The site on this bacterial nucleotidyltransferase family protein poses a mixed chemical problem: a helix bearing charged and polar groups lies beside a loop rich in aromatic, aliphatic and proline residues. A binder must cover greasy surface while accommodating polar atoms that would otherwise sit in water.

The target sequence: MDTIEDFEDFLFLLNKFKVRYLIIGGLAFIFHAKPRYTKDMDVWIDPEIGNIKNINRALAEFGSPYFISLPMQKDEILQLGVAPDRIDIFLRLSGVEFANAWENKIESAYGSVDTYWIDIDNLIKTKKGINSPRHQDDVQVLLKVKDRKA

The starting design, an 84-residue minibinder: SRRRRRRILRRAEELQRLLERGELESVRRKAKELLEELRRSGSDDEDERMVAVALADVIFAIETGDEEYAAFAIKHIINILAAQ

Predicted starting complex, target first:
């Protein structure tokens, strides 16, 4: 299975339907720290009703049966596919605000598709709230990356 | 089951026809009836869970005046159920 092609197709549709999103998690860690690949893509979206309608249109064209509920916008994670490829869509993340992260977004690419990435400061914040040795190791790596660039 | 799936599909197709005729209150009422039926059944069927989510979106869209999104959500329900 071509993981890059599936992620590119999904991100292309997010752009087509004008979804406001940020790539986060493991891919964003790789983007900032530059070590390895991952089999999953995590995407954080603006939970505004119009944006949720836009991503539901993108999901439908992607071939997903999943919809994000308009009336009950709680902390939801929508998982598309099963290993080796998984796309997780987050509505809310603890300790960070989408509006602030969106203002500080990094415009770059994934494969051949122009994309939007979470900035290193907000990425660190999302990982600090996770009680896991792996995530705390990631925080230390990101802090070193940030210090080298300062 | 296949019989249950076909029955739900026919009800979604009815919602589509009602919306095309502008019978918004009928769409809202019948969508709510179907949604409550699906929630009562407690089915573990993933397709039925997604149909329930989309029905809630239909109701919300009608109540907030977004007929275009309601039509989209009904079409999505039909697509889920028509898939084998």
């Amino acid at each position: 299975m071509d993981t890059i092609e599936d992620f590119e197709d999904f991100l292309f549709l997010l752009n087509k339907f004008k979804v406001r999103y940020l790539i986060i998690g493991g891919l964003a860690f790789i983007f900032h720290a530059k070590p390895r690949y991952t089999k999953d893509m995590d995407v954080w979206i603006d939970p505004e009703i119009g944006n949720i309608k836009n991503i539901n249109r993108a999901l439908a064209e992607f071939g997903s049966p999943y919809f994000i509920s308009l009336p009950m916008q709680k902390d939801e994670i929508l998982q598309l596919g099963v290993a080796p490829d998984r796309i997780d869509i987050f509505l809310r993340l603890s300790g960070v605000e989408f509006a602030n992260a969106w203002e500080n977004k990094i415009e770059s690419a994934y494969g051949s598709v122009d994309t939007y990435w979470i900035d290193i400061d907000n990425l660190i914040k999302t990982k600090k709230g996770i009680n896991s040795p792996r995530h705390q190791d990631d925080v230390q790596v990101l802090l070193k990356v940030k210090d080298r660039k300062a | 089951s296949r019989r249950r799936r076909r029955r739900i599909l026919r009800r979604a197709e009815e919602l589509q026809r009602l919306l095309e005729r502008g019978e918004l209150e009928s769409v809202r009422r019948k969508a709510k009836e179907l949604l409550e039926e699906l929630r009562r059944s407690g089915s573990d069927d993933e397709d039925e869970r997604m149909v329930a989510v989309a029905l809630a979106d239909v109701i919300f869209a009608i109540e907030t005046g977004d007929e275009e999104y309601a039509a989209f959500a009904i079409k999505h329900i039909i697509n889920i159920l028509a898939a084998q």

All structures and effects on binding here are computational judgments from a model's assessment of the interface, not measurements. The binder docks through helices 3 and 4, and each trial changes the incumbent, the best design so far.

## Trial 1: position 56

A56->K leaves predicted affinity about level. The alanine on helix 3 only grazes target P71, and lysine finds no lasting partner. Binder A54 also loses contact with target F67, at no evident cost. The starting design remains the incumbent.

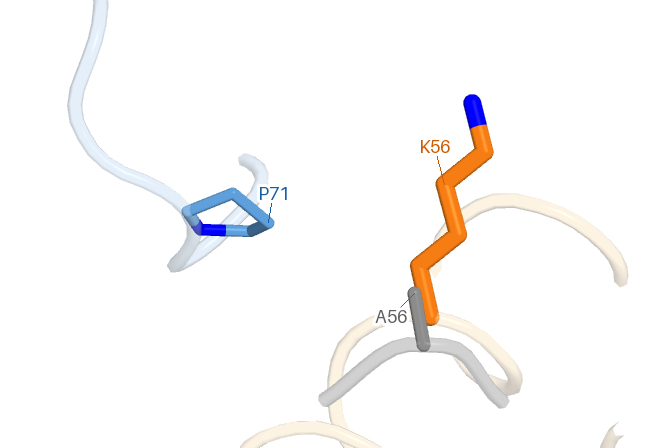
A56->K near target P71, with the old side chain gray, the new one orange and the target blue. Only one of the repeated predictions is pictured each time, with dashes for its possible hydrogen bonds; the description keeps to bonds found in a majority of the models.

## Trial 2: position 57

With D57->G, predicted affinity rises sharply, and the change is kept. The aspartate on helix 3 lies against target F67 and L70 and hydrogen-bonds to the L70 backbone. Glycine merely brushes L70, and binder V53 leaves target S69. Lost contacts cannot explain a gain, so I infer that burying a carboxylate among nonpolar groups costs more than its hydrogen bond returns.

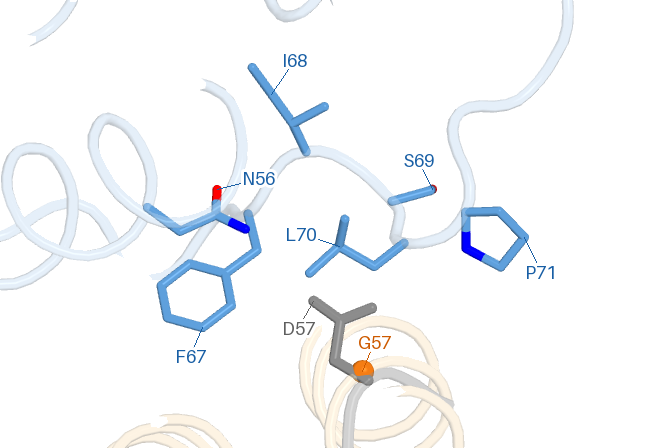
D57->G beside target N56, F67 and L70.

## Trial 3: position 69

Y69->F is predicted to diminish binding greatly and is dropped. The tyrosine on helix 4 rests against target K53 and L70 and hydrogen-bonds to target N56. With only its hydroxyl removed, the binder can no longer be placed reliably, which suggests that this bond anchors the helix.

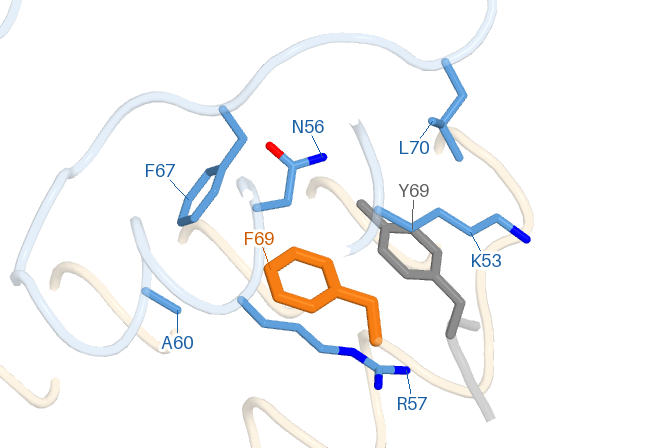
Y69->F among target K53, N56 and L70.

## Trial 4: positions 8 and 50

Under I8->L/M50->R, predicted affinity falls, so the incumbent stands. Position 8, on helix 1, has no persistent target contact either way. Binder M50 covers target P65 and Y66, whereas arginine keeps only P65. A charge at this nonpolar patch is the likelier cause, though the changes are not separated.

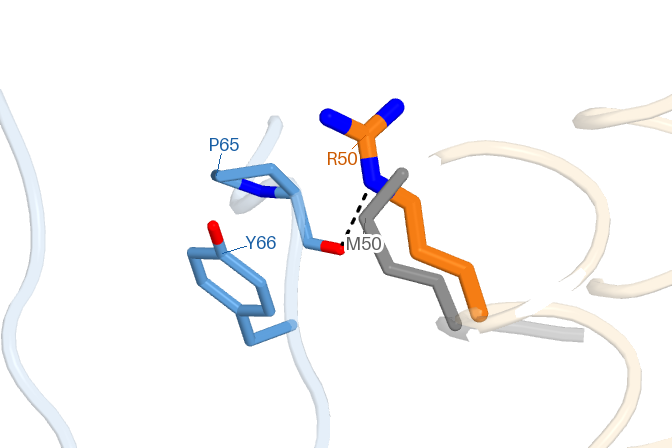
M50->R against target P65 and Y66.

## Trial 5: position 72

F72->M makes little difference to predicted binding and is not adopted. The ring on helix 4 spans target N56, R57, A60 and F67. Methionine retains R57 and F67, while binder I80 gains contact with target P65. A flexible hydrophobe seems an adequate substitute.

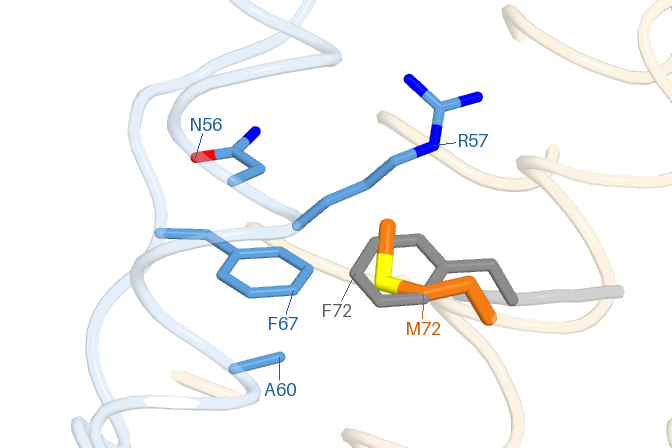
F72->M facing target N56, R57, A60 and F67.

## Trial 6: position 72

Predicted affinity falls steeply with F72->D, and phenylalanine stays. Its broad contact with the target's helix and loop gives way to an uncertain binding mode. Although target R57 offers a positive charge nearby, a short carboxylate is probably a poor cover for target A60 and F67.

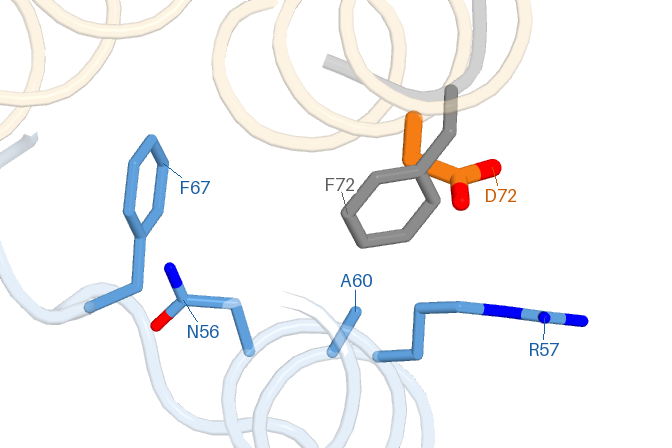
F72->D with target N56, R57, A60 and F67.

## Trial 7: positions 68 and 69

E68->S/Y69->S is predicted to diminish binding severely, and neither change is kept. Binder E68 only skims target R57, while Y69 engages target K53, N56 and L70. The variant has no dependable placement. Losing the tyrosine could suffice, given trial 3, but position 68 may contribute.

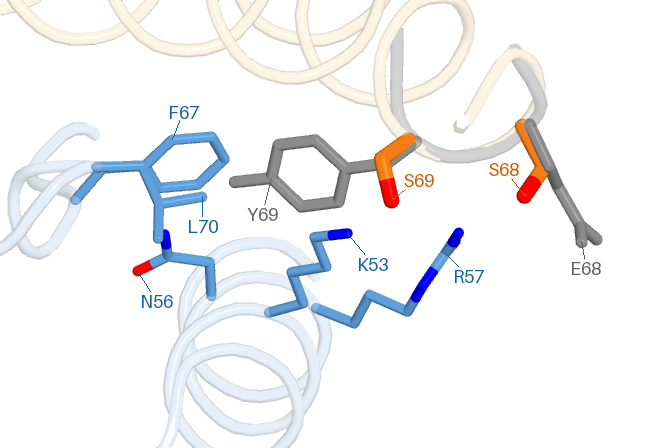
E68->S/Y69->S laid onto the earlier design's pose, near target K53, N56, R57 and L70.

## Trial 8: positions 60 and 76

F60->K/H76->F brings a large fall in predicted affinity and is discarded. Binder F60 nestles against target I49, L70 and P71. Binder H76 touches target P65 and F67 and hydrogen-bonds to the P65 backbone. Lysine brings charge to a hydrophobic patch and phenylalanine cannot make that bond, so either could explain why docking becomes uncertain.

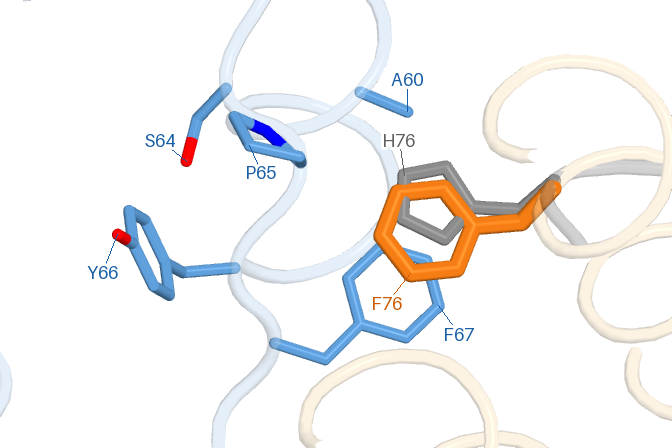
H76->F laid onto the earlier design's pose, beside target P65 and F67.

## Trial 9: positions 60 and 76

For F60->K/H76->G, predicted affinity again falls far below the incumbent's, which stays in place. No convincing complex emerges. Glycine cannot crowd target P65 or F67, so bulk at binder position 76 cannot explain both results. The shared lysine and the missing histidine both remain suspects.

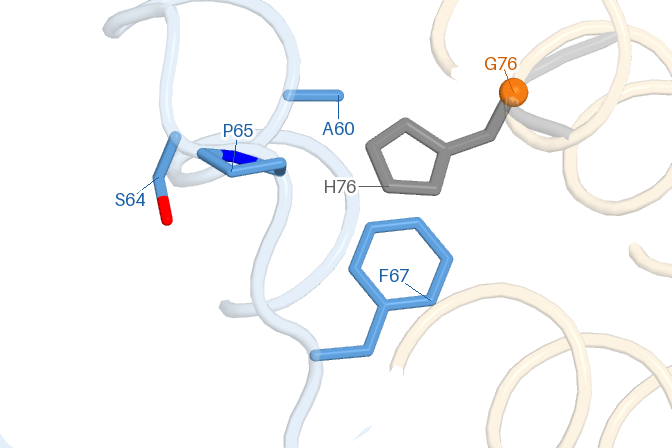
H76->G laid onto the earlier design's pose, near target A60, P65 and F67.

## Trial 10: positions 50 and 73

M50->A/A73->V is predicted to boost binding, and both changes carry forward. Alanine at 50 still meets target P65 and Y66, and valine reaches target F67, where A73 has no stable contact. Binder I80 picks up target P65, while binder E46 stops packing against target Y66. Better coverage of F67 is a plausible reason, but the credit belongs to the pair.

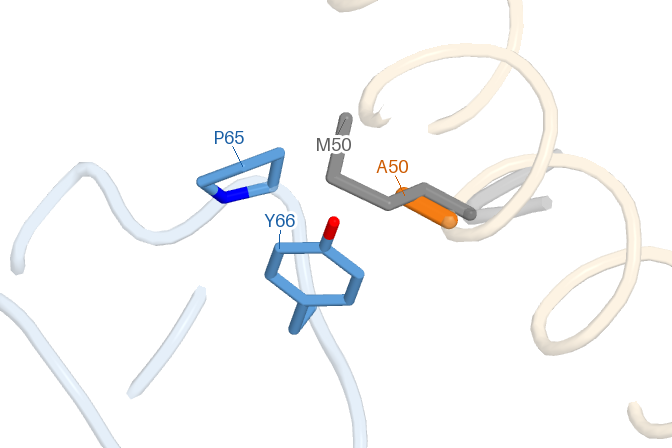
M50->A beside target P65 and Y66.

## Trial 11: positions 60 and 72

With F60->V/F72->T, predicted affinity falls heavily, and the incumbent holds. Valine keeps target L70 but loses I49 and P71, threonine scarcely reaches target R57, and binder A50 slips off target P65. Binder E68 gains a salt bridge to R57 and Y69 settles against target N56, apparently too little to replace the rings.

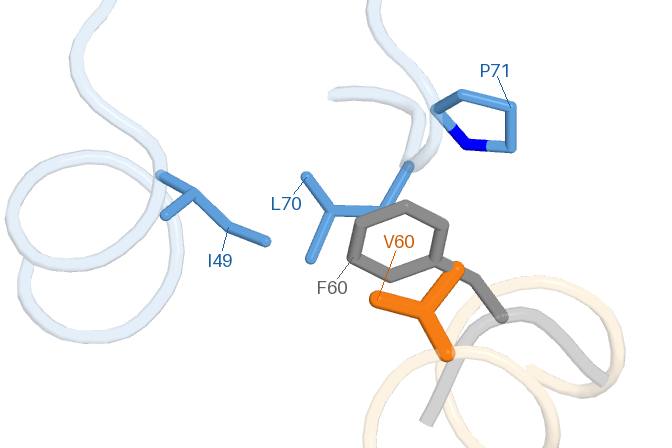
F60->V facing target I49, L70 and P71.

## Trial 12: position 66

D66->I is predicted to diminish binding markedly and is set aside. The aspartate, in the binder loop between helices 3 and 4, forms a salt bridge with target K53. Isoleucine still touches that lysine, so the charge pairing seems to be what matters.

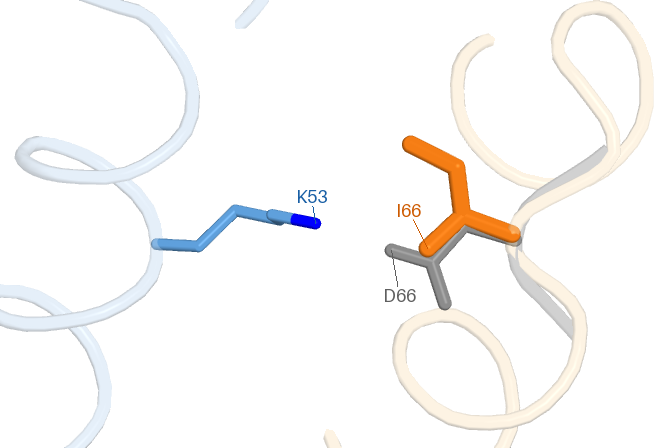
D66->I next to target K53.

## Trial 13: positions 68 and 73

Predicted affinity falls with E68->D/V73->T, leaving the incumbent unchanged. Aspartate turns a glancing contact with target R57 into a salt bridge, but threonine largely lets go of target F67. I suspect that a hydroxyl beside that ring costs more than the bridge earns, though neither change is tested alone.

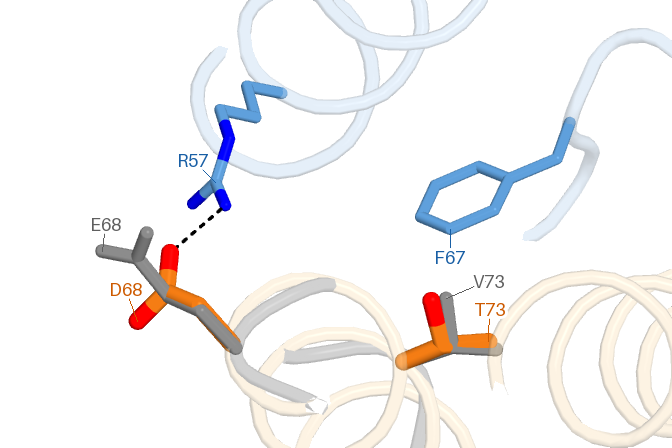
E68->D/V73->T with target R57 and F67.

## Trial 14: positions 60 and 69

F60->A/Y69->F sends predicted affinity far down and is not retained. It removes both the ring covering target I49, L70 and P71 and the hydroxyl bonded to target N56, leaving the binder's position unresolved. Y69->F alone is damaging in trial 3, so alanine's share is unknown.

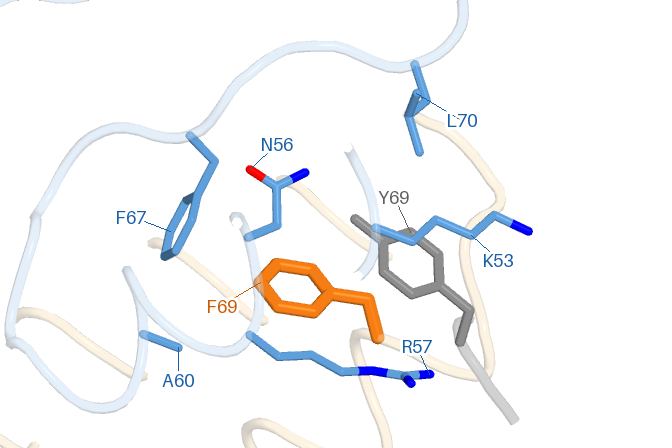
Y69->F near target K53, N56 and L70.

## Trial 15: positions 46 and 57

With E46->Q/G57->N, predicted affinity rises, giving a new incumbent. Glutamine keeps a backbone hydrogen bond with target Y66 and adds another hydrogen bond to that residue. Where glycine hardly meets target L70, asparagine lies against it and hydrogen-bonds to target N56 and the I68 backbone. A neutral amide may satisfy these groups without aspartate's burial penalty, although either change could supply the gain.

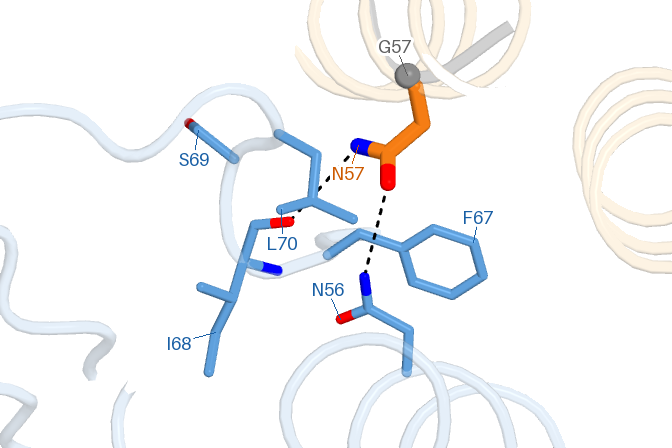
G57->N among target N56, I68 and L70.

## Trial 16: position 68

E68->Y leaves predicted affinity essentially unchanged, so glutamate stays. Both side chains make only marginal contact with target R57, as expected at the rim of an interface.

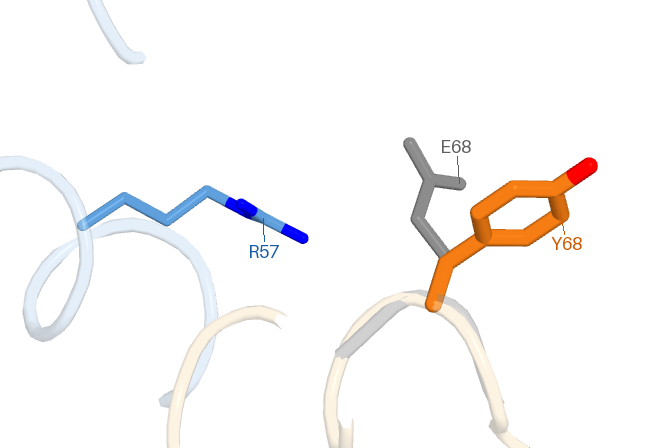
E68->Y beside target R57.

## What the target wants

The best design carries E46->Q/M50->A/D57->N/A73->V. Its interface is confidently modelled, and its predicted binding is far better than that of the starting design.

Its sequence: SRRRRRRILRRAEELQRLLERGELESVRRKAKELLEELRRSGSDDQDERAVAVALANVIFAIETGDEEYAAFVIKHIINILAAQ

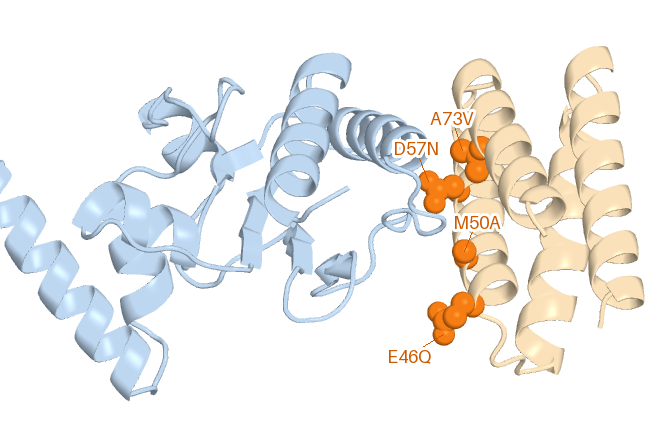
The final complex, with the target pale blue, the binder pale orange and side chains that differ from the start as orange spheres.

The predictions favor a hydrophobic core held in register by specific polar contacts. Binder position 60 suits a large nonpolar ring over target I49, L70 and P71, although it was only changed alongside other positions. Binder position 72 takes phenylalanine or methionine, joining V53 and V73 around target F67. Alanine suffices at binder position 50, which shares target P65 with I80.

The best-supported polar features are the binder's Y69 hydroxyl, bonded to target N56, and its D66 carboxylate, paired with target K53. Neutral amides at binder positions 46 and 57 and histidine at 76 also appear favorable, on evidence from paired changes. Binder positions 56 and 68 tolerate the single changes tried.

The predictions argue against charge at binder positions 57 and 72, and probably at 50 and 60. They also disfavor shrinking both phenylalanines together, or giving up nonpolar packing for a salt bridge at the rim.